Our target is a carrier domain-containing protein from a Planctomycetota bacterium: MSQAIPDVVYAALAAQLGIPAADLVRRQDDGLDRLGLDSHGLMRVLLDVERALGLPSLDLDDAALESPATLVAGVAAVARGP

Our starting antibody Fv, numbered sequentially along its heavy (H:) and light (L:) chains, is: VH: QVQLQESGPGLVKPSETLSLTCTVSGGSVTSIRYDWGWIRQPPGKGLEWIGSIFYRRMTNYNPSLKSRVTISVDTSKNQFSLKMNSMTAADTAVYYCAREEYLSYDSDDGRTPFAFTYWGQGTLVTVSS VL: QSALTQPPSVSGAPGQRVAISCTGSSANIGSGSGVHWYQQLPRTAPKLLIYGSNKRPSGVPDRFSGSQSGTSASLVITGLQPEDEADYFCQSQFDPNTGGVFGTGTKVTVL

In silico complex, binder last:
């Protein structure tokens, strides 16, 4: 669990969106749909993050799925769980 | 194990709004592993995808229907729903709810198979003038 | 949104082999997209039979097989049985307008 969670999340988003991670960090408050992420893309992002962090499953609040920044925060909260 | 059951009216008057609900048992509508879709089939004809919703918020709609379709999730009841405005005789069909699943994780191009693995029984909706 | 083209019907005697074609375009099947096949028995919901062009879900007999080449896909049924009498639909998993386009359907008749 010493992997940097923001790095994992931004790498997964960048892979699906074809947008460099640095640009996504600058746009971290943009809605995921505004960035061009559809439901299949979001599903792949979440599964990639789950795999990369070794989590049994992600259980994210609705608010976590709004933007890159909220996704990072939501994943971080789940990863700290116990 | 997972079961889907459509419910709603079988008869709708022209110009009115269709409202259907799919109740999911044996699984969660909020799972990150599935999309939840609506597909219809006019009598004696083929299948038409209406739209899908992922995790109660990300929707995708058939462009030919998008202007009059809304799909939503009720997590407390483990249900997802279809509303379709301005119904006409051409909308008479069997309406199915279905779970779409990510079946292969090894795709390298974003075209990984998403297939409808579980379907409801379907409900006939007739639009009668 | 063009449907994928299938023959309207095919038939065979019990024990025989039948094949169902599914013809698309460079924009869907020809782009390398996987093709799914669904079986629809009379008055029932479709059931996934083949996914990703050639993979069988658990519980589907191995007499059902699929392949893809160029802009077309094929479903083959060997050892045809009376319970195989149904409508069969292909689906391309990629269509820029719908996320997937269905075929026109093929009725299989067992003689």
């Amino acid at each position: 669990m010493s992997q940097a969670i923001p790095d994992v999340v931004y790498a997964a988003l960048a892979a699906q969106l074809g947008i460099p991670a640095a640009d996504l960090v600058r746009r971290q408050d943009d809605g995921l749909d505004r960035l061009g992420l559809d439901s299949h893309g979001l599903m792949r992002v979440l599964l990639d993050v789950e795999r990369a962090l070794g989590l049994p499953s992600l259980d994210l609040d609705d608010a976590a799925l709004e933007s890159p920044a909220t996704l990072v925060a939501g994943v971080a909260a789940v990863a700290r769980g116990p | 194990q997972v079961q889907l059951q459509e419910s709603g009216p079988g008869l709708v008057k022209p110009s009115e709004t269709l409202s259907l609900t799919c109740t999911v048992s044996g699984g969660s509508v909020t799972s990150i592993r599935y999309d939840w879709g609506w597909i219809r089939q006019p009598p004696g004809k083929g299948l038409e995808w209406i739209g899908s919703i992922f995790y109660r918020r990300m929707t995708n709609y058939n462009p030919s229907l998008k202007s009059r379709v809304t799909i939503s999730v009720d997590t407390s009841k483990n249900q997802f729903s279809l509303k379709m405005n301005s119904m006409t005789a051409a909308d008479t069909a069997v309406y199915y709810c279905a779970r779409e699943e990510y079946l292969s994780y090894d795709s390298d191009d974003g075209r990984t198979p998403f297939a409808f693995t579980y379907w409801g029984q379907g409900t006939l909706v007739t639009v009668s003038s | 949104q063009s449907a994928l083209t299938q023959p309207p019907s095919v038939s065979g005697a019990p024990g025989q082999r039948v094949a169902i074609s599914c013809t698309g375009s460079s924009a869907n099947i020809g782009s390398g997209s996987g093709v799914h096949w669904y079986q629809q028995l009379p008055r029932t919901a479709p059931k996934l039979l083949i996914y990703g062009s050639n993979k069988r879900p658990s519980g589907v007999p191995d007499r059902f097989s699929g392949s893809q080449s160029g802009t077309s896909a094929s479903l083959v049924i060997t050892g045809l049985q009376p319970e195989d009498e149904a409508d069969y639909f292909c689906q391309s998993q990629f269509d820029p307008n719908t996320g997937g386009v269905f075929g026109t359907g093929t009725k299989v008749t067992v003689l």

Nobody has measured binding here, so every structure and outcome I describe is a computed prediction.

The first variant combines H:Tyr34Ile and H:Phe114Gln. H:Tyr34 grazes the target's Met43, while H:Phe114 rests against its His40 and Met43. The way I see it, this pair is a predicted loss for binding. No reliable bound structure emerges, so I can only suspect that glutamine covers this patch less well than an aromatic ring. The starting design remains the parent, the best design so far.

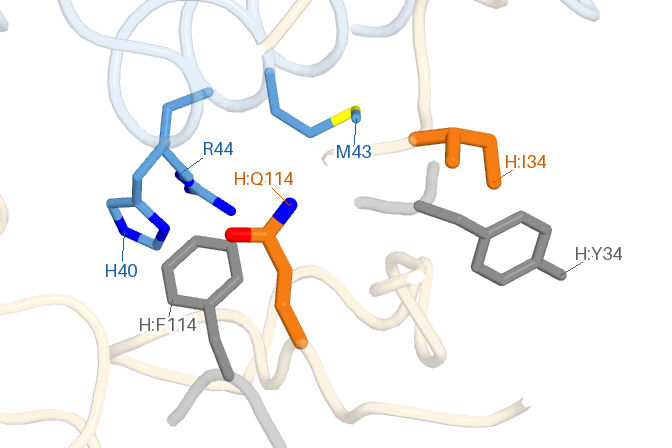
H:Phe114Gln and H:Tyr34Ile, with old side chains gray, new ones orange, and target His40, Met43 and Arg44 blue. Only one of the repeated predictions is pictured each time, with dashes for its possible hydrogen bonds; a bond that most other predictions lack is treated as absent in the text.

Next come H:Tyr34Trp, H:Phe54Tyr, H:Tyr105Trp and H:Phe114Ser. Of the newly varied residues, H:Phe54 in CDR-H2 lies against target Ser39, Leu42, Met43 and Leu46, and H:Tyr105 makes no lasting contact. This variant is expected to show much weaker binding than the parent. Its placement is uncertain, but making both phenylalanine sites more polar may weaken the hydrophobic contact.

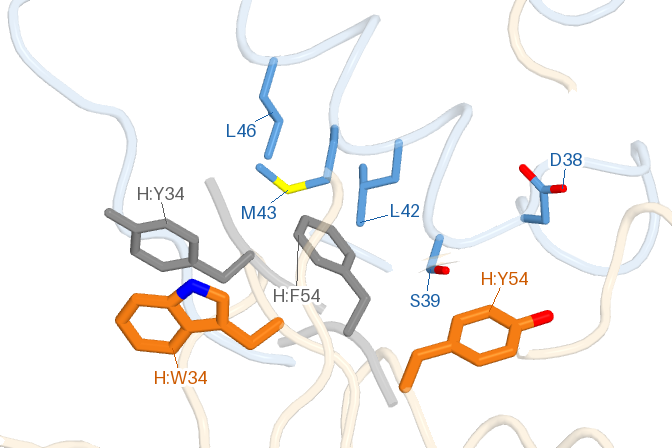
H:Phe54Tyr and H:Tyr34Trp beside target Ser39, Leu42, Met43 and Leu46.

Now take H:Arg33Ile, H:Phe54Ser and H:Phe114Trp, which replace the same phenylalanines and an arginine salt-bridged to target Glu50. Predicted binding deteriorates. The new contacts are unresolved, though a small, polar serine plausibly leaves the target's hydrophobic patch uncovered.

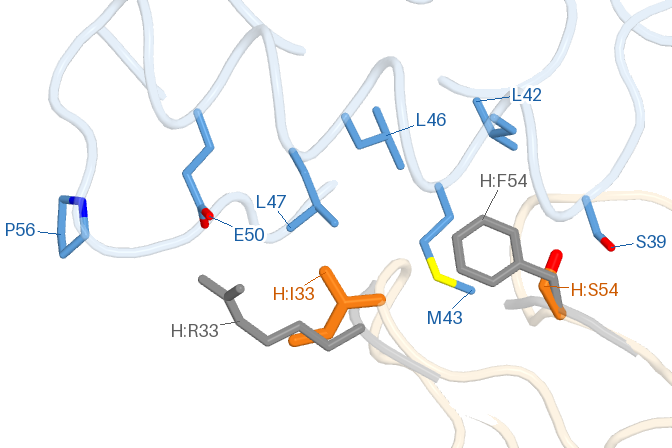
H:Arg33Ile and H:Phe54Ser, overlaid on the parent's pose near target Leu42, Met43, Leu46 and Glu50.

We turn to H:Tyr34Leu, H:Tyr55Glu, H:Gly110Asp and H:Phe114Trp. H:Tyr55 hydrogen-bonds to the target's Leu60 backbone and leans on its Leu65, while H:Gly110 brushes its Arg44. Basically, these mutations push modelled binding downward. Without a dependable structure, my guess is that glutamate is unwelcome beside the target's acidic Asp59 to Asp62 stretch.

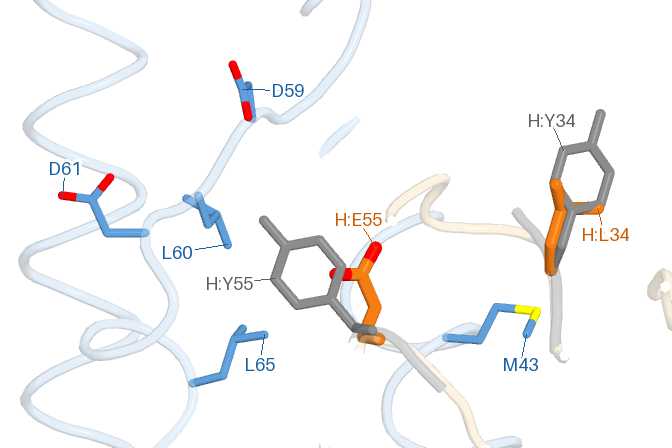
H:Tyr55Glu and H:Tyr34Leu, overlaid on the parent's pose near target Met43, Leu60 and Leu65.

Consider H:Arg33Ser, H:Phe54Pro, H:Tyr102His and H:Thr112Ser. Beyond the salt bridge and ring we have met, these alter CDR-H3, where H:Tyr102 contacts target Leu47 and H:Thr112 skims target Arg44. Should they be adopted, the target is predicted to be held far more weakly. No clear binding mode appears; proline may both remove hydrophobic surface and distort CDR-H2.

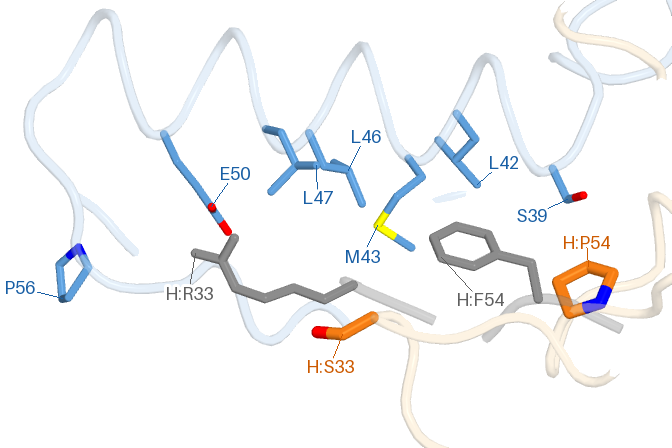
H:Phe54Pro and H:Arg33Ser with target Leu42, Met43, Leu46 and Glu50.

The next variant carries H:Arg33Lys, H:Asp35Pro, H:Arg56Glu and H:Phe114Trp. H:Asp35 hydrogen-bonds to target Ser39 and His40, and H:Arg56 pairs with target Asp62. As I read the prediction, this is a large loss for binding. The geometry is again unsettled, but charge repulsion from target Asp62 and a proline in CDR-H1 are both plausible causes.

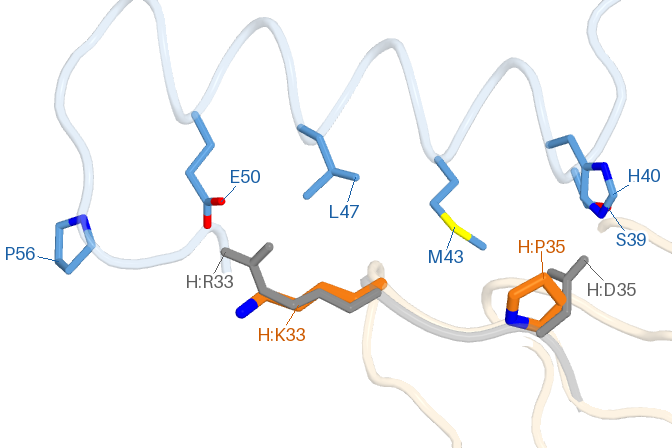
H:Arg33Lys and H:Asp35Pro, overlaid on the parent's pose near target Ser39, His40 and Glu50.

Still working from the starting design, we have H:Arg33Lys and H:Asp35Leu, replacing the partners of target Glu50 and of target Ser39 and His40. This variant is expected to bind much more strongly, and it becomes the parent. H:Lys33 gives up the salt bridge, while H:Leu35 nestles against target Ser39, His40 and Met43. H:Thr59 and H:Asn60 gain backbone hydrogen bonds to target Ser39, although some packing elsewhere is lost. I infer that leucine tolerates burial better than a charged aspartate and lets CDR-H2 settle in, but the two mutations are not tested separately.

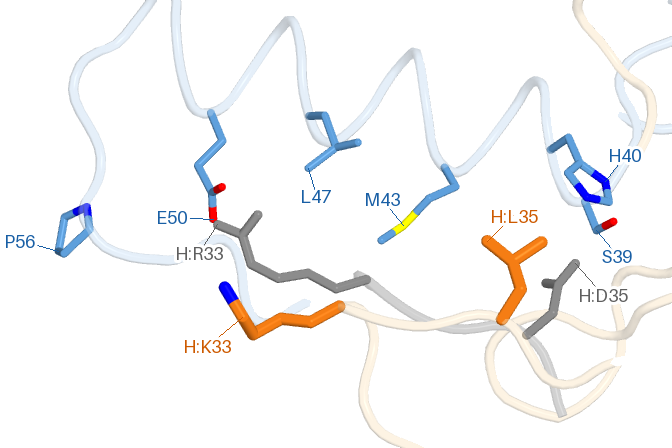
H:Asp35Leu and H:Arg33Lys with target Ser39, His40, Met43 and Glu50.

Now come H:Phe54Leu, H:Met58Phe, H:Asn60Ser and H:Gly110Phe. H:Phe54 and H:Met58 both touch target Ser39 and Leu42, H:Asn60 hydrogen-bonds to target Asp38 and His40, and the H:Gly110 backbone bonds to target Arg44. Computed binding improves, so all four are carried forward. H:Leu54 keeps most of the old contacts, and H:Ser60 hydrogen-bonds to target Ser39 and His40. H:Phe58 reaches target Leu32, Asp33 and Leu65, while H:Phe110 covers target Leu47, Asp48 and Arg51. The new rings probably widen the buried surface, though the credit belongs to the set.

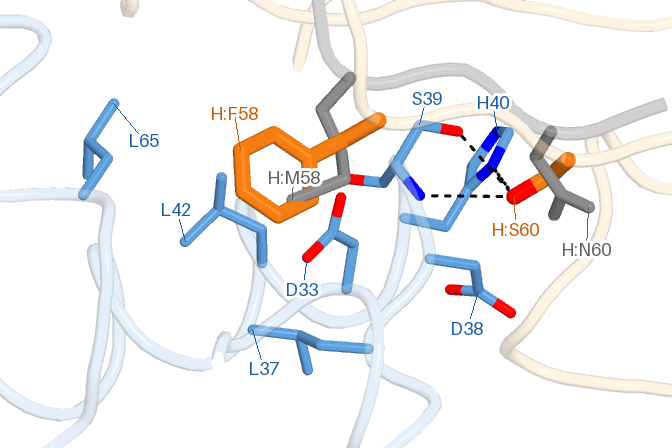
H:Met58Phe and H:Asn60Ser with target Asp33, Ser39, His40, Leu42 and Leu65.

Both chains change with H:Leu35Thr, H:Glu100Arg, L:Gln93Tyr and L:Asn97Thr. H:Leu35 and H:Glu100 both contact target His40, L:Gln93 hydrogen-bonds to target Arg44, and L:Asn97 touches target Asp38. Basically, the set pushes predicted binding sharply downward. H:Thr35 retains only target Met43, the other three disengage, and the backbone bonds from CDR-H2 to target Ser39 disappear. That suggests this site depends on a close fit among several neighbours.

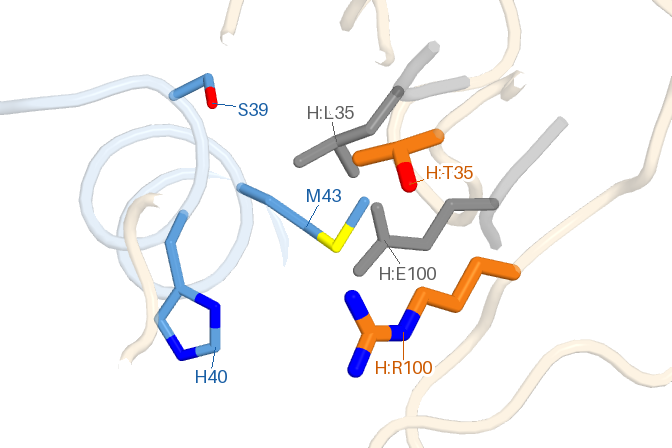
H:Leu35Thr and H:Glu100Arg with target Ser39, His40 and Met43.

H:Ser31Thr and H:Leu103Ile alter residues with no persistent target contact. Should they be adopted, the target is expected to be held about equally tightly. Neither replacement engages it, which likely explains the result, and the parent stays.

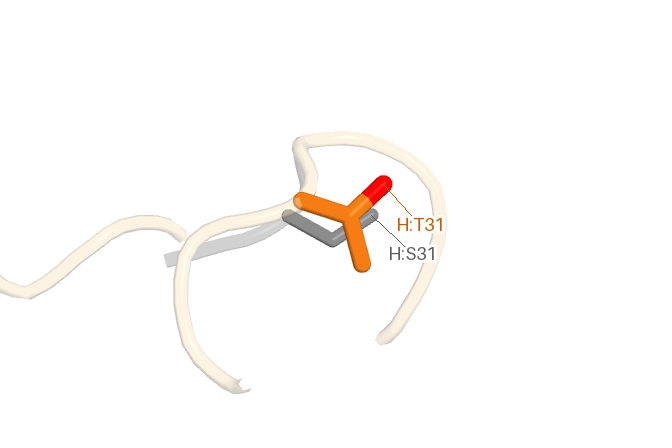
H:Ser31Thr, with no target residue near enough to draw.

Next are H:Ser31Thr, H:Ile32Thr and H:Asp109Gly. Of the old residues, only H:Ile32 engages the target, at Leu46. To my eye, this is a predicted gain for binding, and the variant becomes the parent. H:Thr32 sits against target Leu46, Leu60 and Leu65, hydrogen-bonds to the backbone of target Leu58 and Leu60, and bonds through its own backbone to target Asp59. H:Thr31 also bonds to that aspartate, while H:Gly109 stays out of contact. With a methyl and a hydroxyl, H:Thr32 seems suited to a spot where leucines meet exposed backbone, although its effect is not isolated.

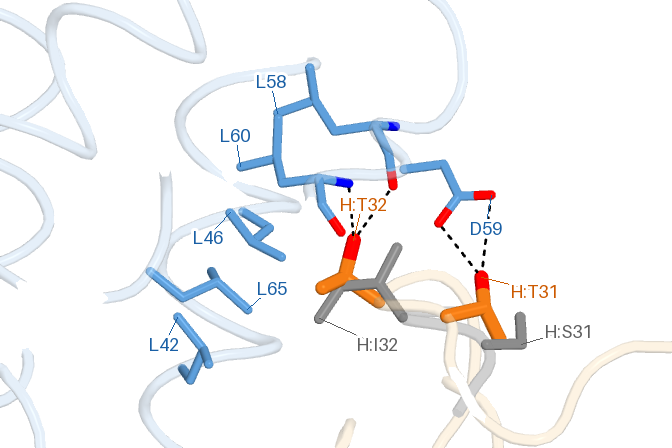
H:Ile32Thr and H:Ser31Thr with target Leu46, Leu58, Asp59, Leu60 and Leu65.

In CDR-H2 we have H:Ser52Leu, H:Thr59Ser and H:Ser60Gln. H:Ser52 lightly touches target Ser39 and His40, and the other two bond to that serine through their backbones. This variant is predicted to show far weaker binding than the parent. H:Leu52 and H:Gln60 press on target His40, and the glutamine makes hydrogen bonds of its own, yet those backbone bonds vanish. Presumably the added bulk pries the backbones apart.

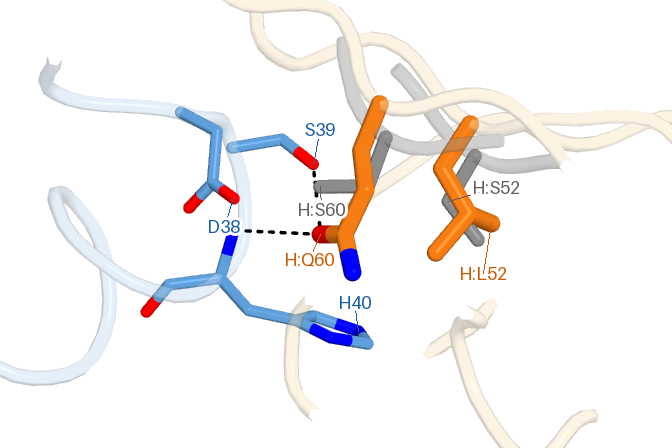
H:Ser60Gln and H:Ser52Leu with target Asp38, Ser39 and His40.

Then come H:Tyr105Asp, H:Thr112Arg and L:Gly99Pro. H:Tyr105 grazes target Leu47 and Arg51, H:Thr112 has no stable partner, and L:Gly99 brushes target His40. Modelled binding persists essentially unchanged, so we keep the parent. H:Asp105 is out of contact, the H:Arg112 backbone bonds to target Arg44, and L:Pro99 meets target His40. These added contacts apparently bring little net benefit.

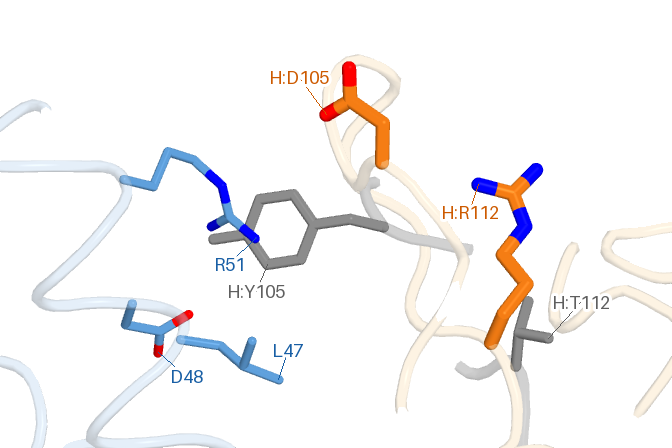
H:Tyr105Asp and H:Thr112Arg with target Leu47, Asp48 and Arg51.

Take H:Leu103Ile and H:Asp106Pro, where the leucine has no regular contact and the aspartate just reaches target Arg51. Basically, the pair moves predicted binding almost nowhere and is not kept. Neither new residue engages the target, so this part of CDR-H3 looks peripheral.

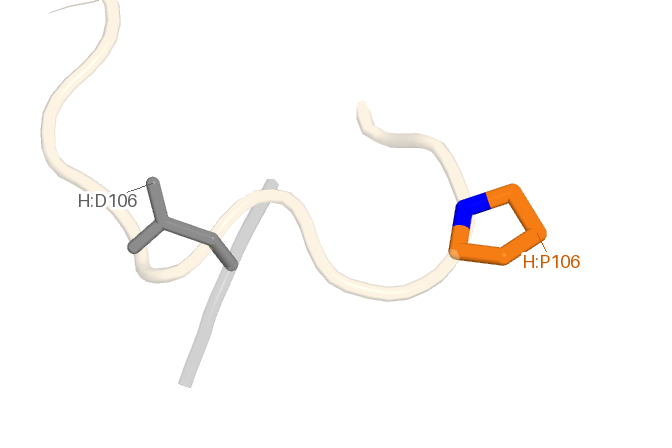
H:Asp106Pro, with the parent overlaid on the variant's pose and no target residue near enough to draw.

Now consider H:Thr32Asn, H:Lys33Leu, H:Tyr55Trp and H:Thr59Lys. The first three old residues line the target's Leu58 to Leu65 stretch, and H:Thr59 bonds to its Ser39 backbone. Should these be adopted, the target is predicted to be held more weakly. H:Leu33 and H:Lys59 preserve their predecessors' contacts. H:Asn32 still bonds to the target backbone but no longer nestles against its Leu60 and Leu65; H:Trp55 loses target Asp61, and H:Phe58 loses target Leu65. Poorer hydrophobic packing is a likely cause.

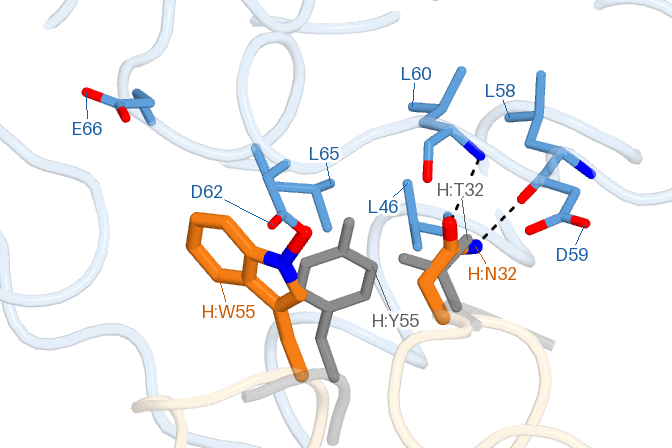
H:Thr32Asn and H:Tyr55Trp with target Leu46, Leu60, Asp62 and Leu65.

Another variant combines H:Thr32Tyr, H:Ser52Leu and H:Phe110Gln. H:Thr32 grips the target's Leu58 to Leu60 loop, H:Ser52 borders its His40, and H:Phe110 covers its Arg44, Leu47 and Asp48. The way I see it, this is a large predicted loss. H:Tyr32 trades the loop hydrogen bonds for bonding to target Glu50, and its neighbours release target Asp59. H:Leu52 contacts target His40, and H:Gln110 only skims target Arg44. Crowding and the missing ring may both contribute.

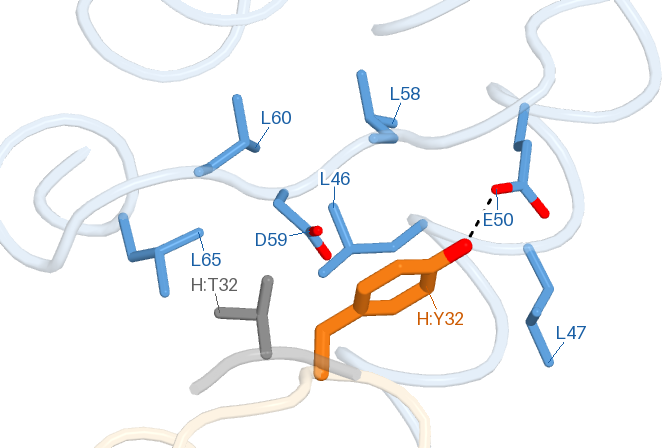
H:Thr32Tyr with target Leu46, Glu50, Leu58, Asp59 and Leu60.

H:Tyr105Asp and L:Gly99Pro return as a pair, replacing faint contacts with target Leu47, Arg51 and His40. This variant is expected to bind on par with the parent and is not kept. H:Asp105 disengages, L:Pro99 only brushes target His40, and H:Ser107 picks up target Arg51. Such marginal contacts seem easy to exchange.

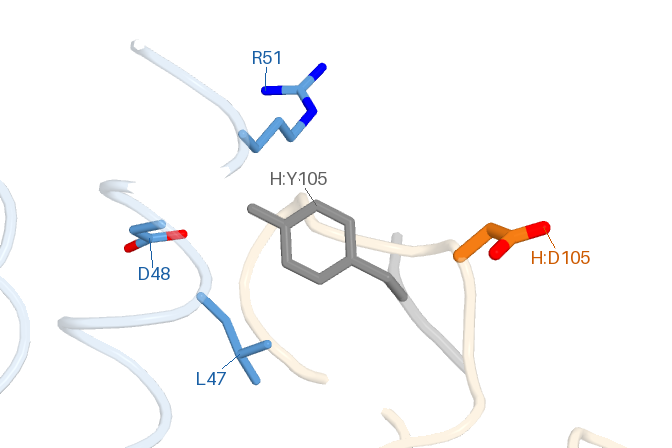
H:Tyr105Asp with target Leu47, Asp48 and Arg51.

The best design overall comes from the eleventh variant: VH: QVQLQESGPGLVKPSETLSLTCTVSGGSVTTTKYLWGWIRQPPGKGLEWIGSILYRRFTSYNPSLKSRVTISVDTSKNQFSLKMNSMTAADTAVYYCAREEYLSYDSDGFRTPFAFTYWGQGTLVTVSS VL: QSALTQPPSVSGAPGQRVAISCTGSSANIGSGSGVHWYQQLPRTAPKLLIYGSNKRPSGVPDRFSGSQSGTSASLVITGLQPEDEADYFCQSQFDPNTGGVFGTGTKVTVL

It carries H:Ser31Thr, H:Ile32Thr, H:Arg33Lys, H:Asp35Leu, H:Phe54Leu, H:Met58Phe, H:Asn60Ser, H:Asp109Gly and H:Gly110Phe. Its interface is confidently modelled, and its predicted binding is far better than the starting design's.

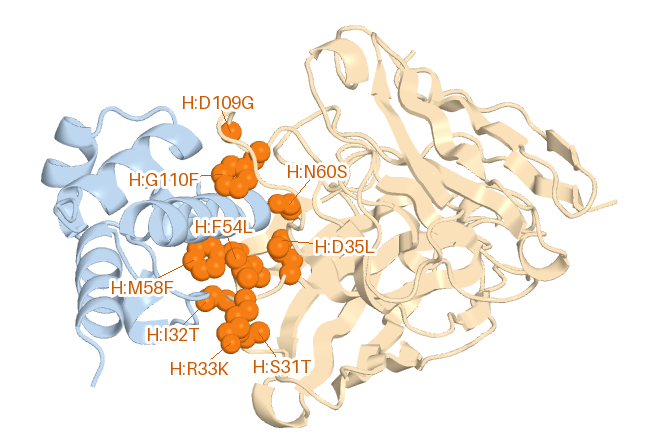
The whole final complex, with the target pale blue, the binder pale orange and side chains that differ from the start as orange spheres.

So what does this target want? Bearing in mind that the mutations came in groups, the predictions favor hydrophobic cover along the target's Ser39 to Asp48 helix: leucines at H:35 and H:54, and aromatic rings at H:58, H:102, H:110 and H:114. At target Ser39 and His40, they favor backbone hydrogen bonds from H:59 and H:60, small serines at H:52 and H:60, and glutamate at H:100. Along the target's Leu58 to Leu65 stretch, they favor threonines at H:31 and H:32, tyrosine at H:55, and arginines at H:56 and H:57 facing target Asp62.

The changes tried at H:103, H:105 and H:106 appear to offer little, and the salt bridge to target Glu50 seems dispensable. What the predictions argue against is polar residues or proline at H:35 and H:54, replacing the phenylalanines at H:110 and H:114, acidic side chains facing the target's aspartate-rich loop, and extra bulk at H:32, H:52 or H:60, where the binder needs to come close to the target's backbone.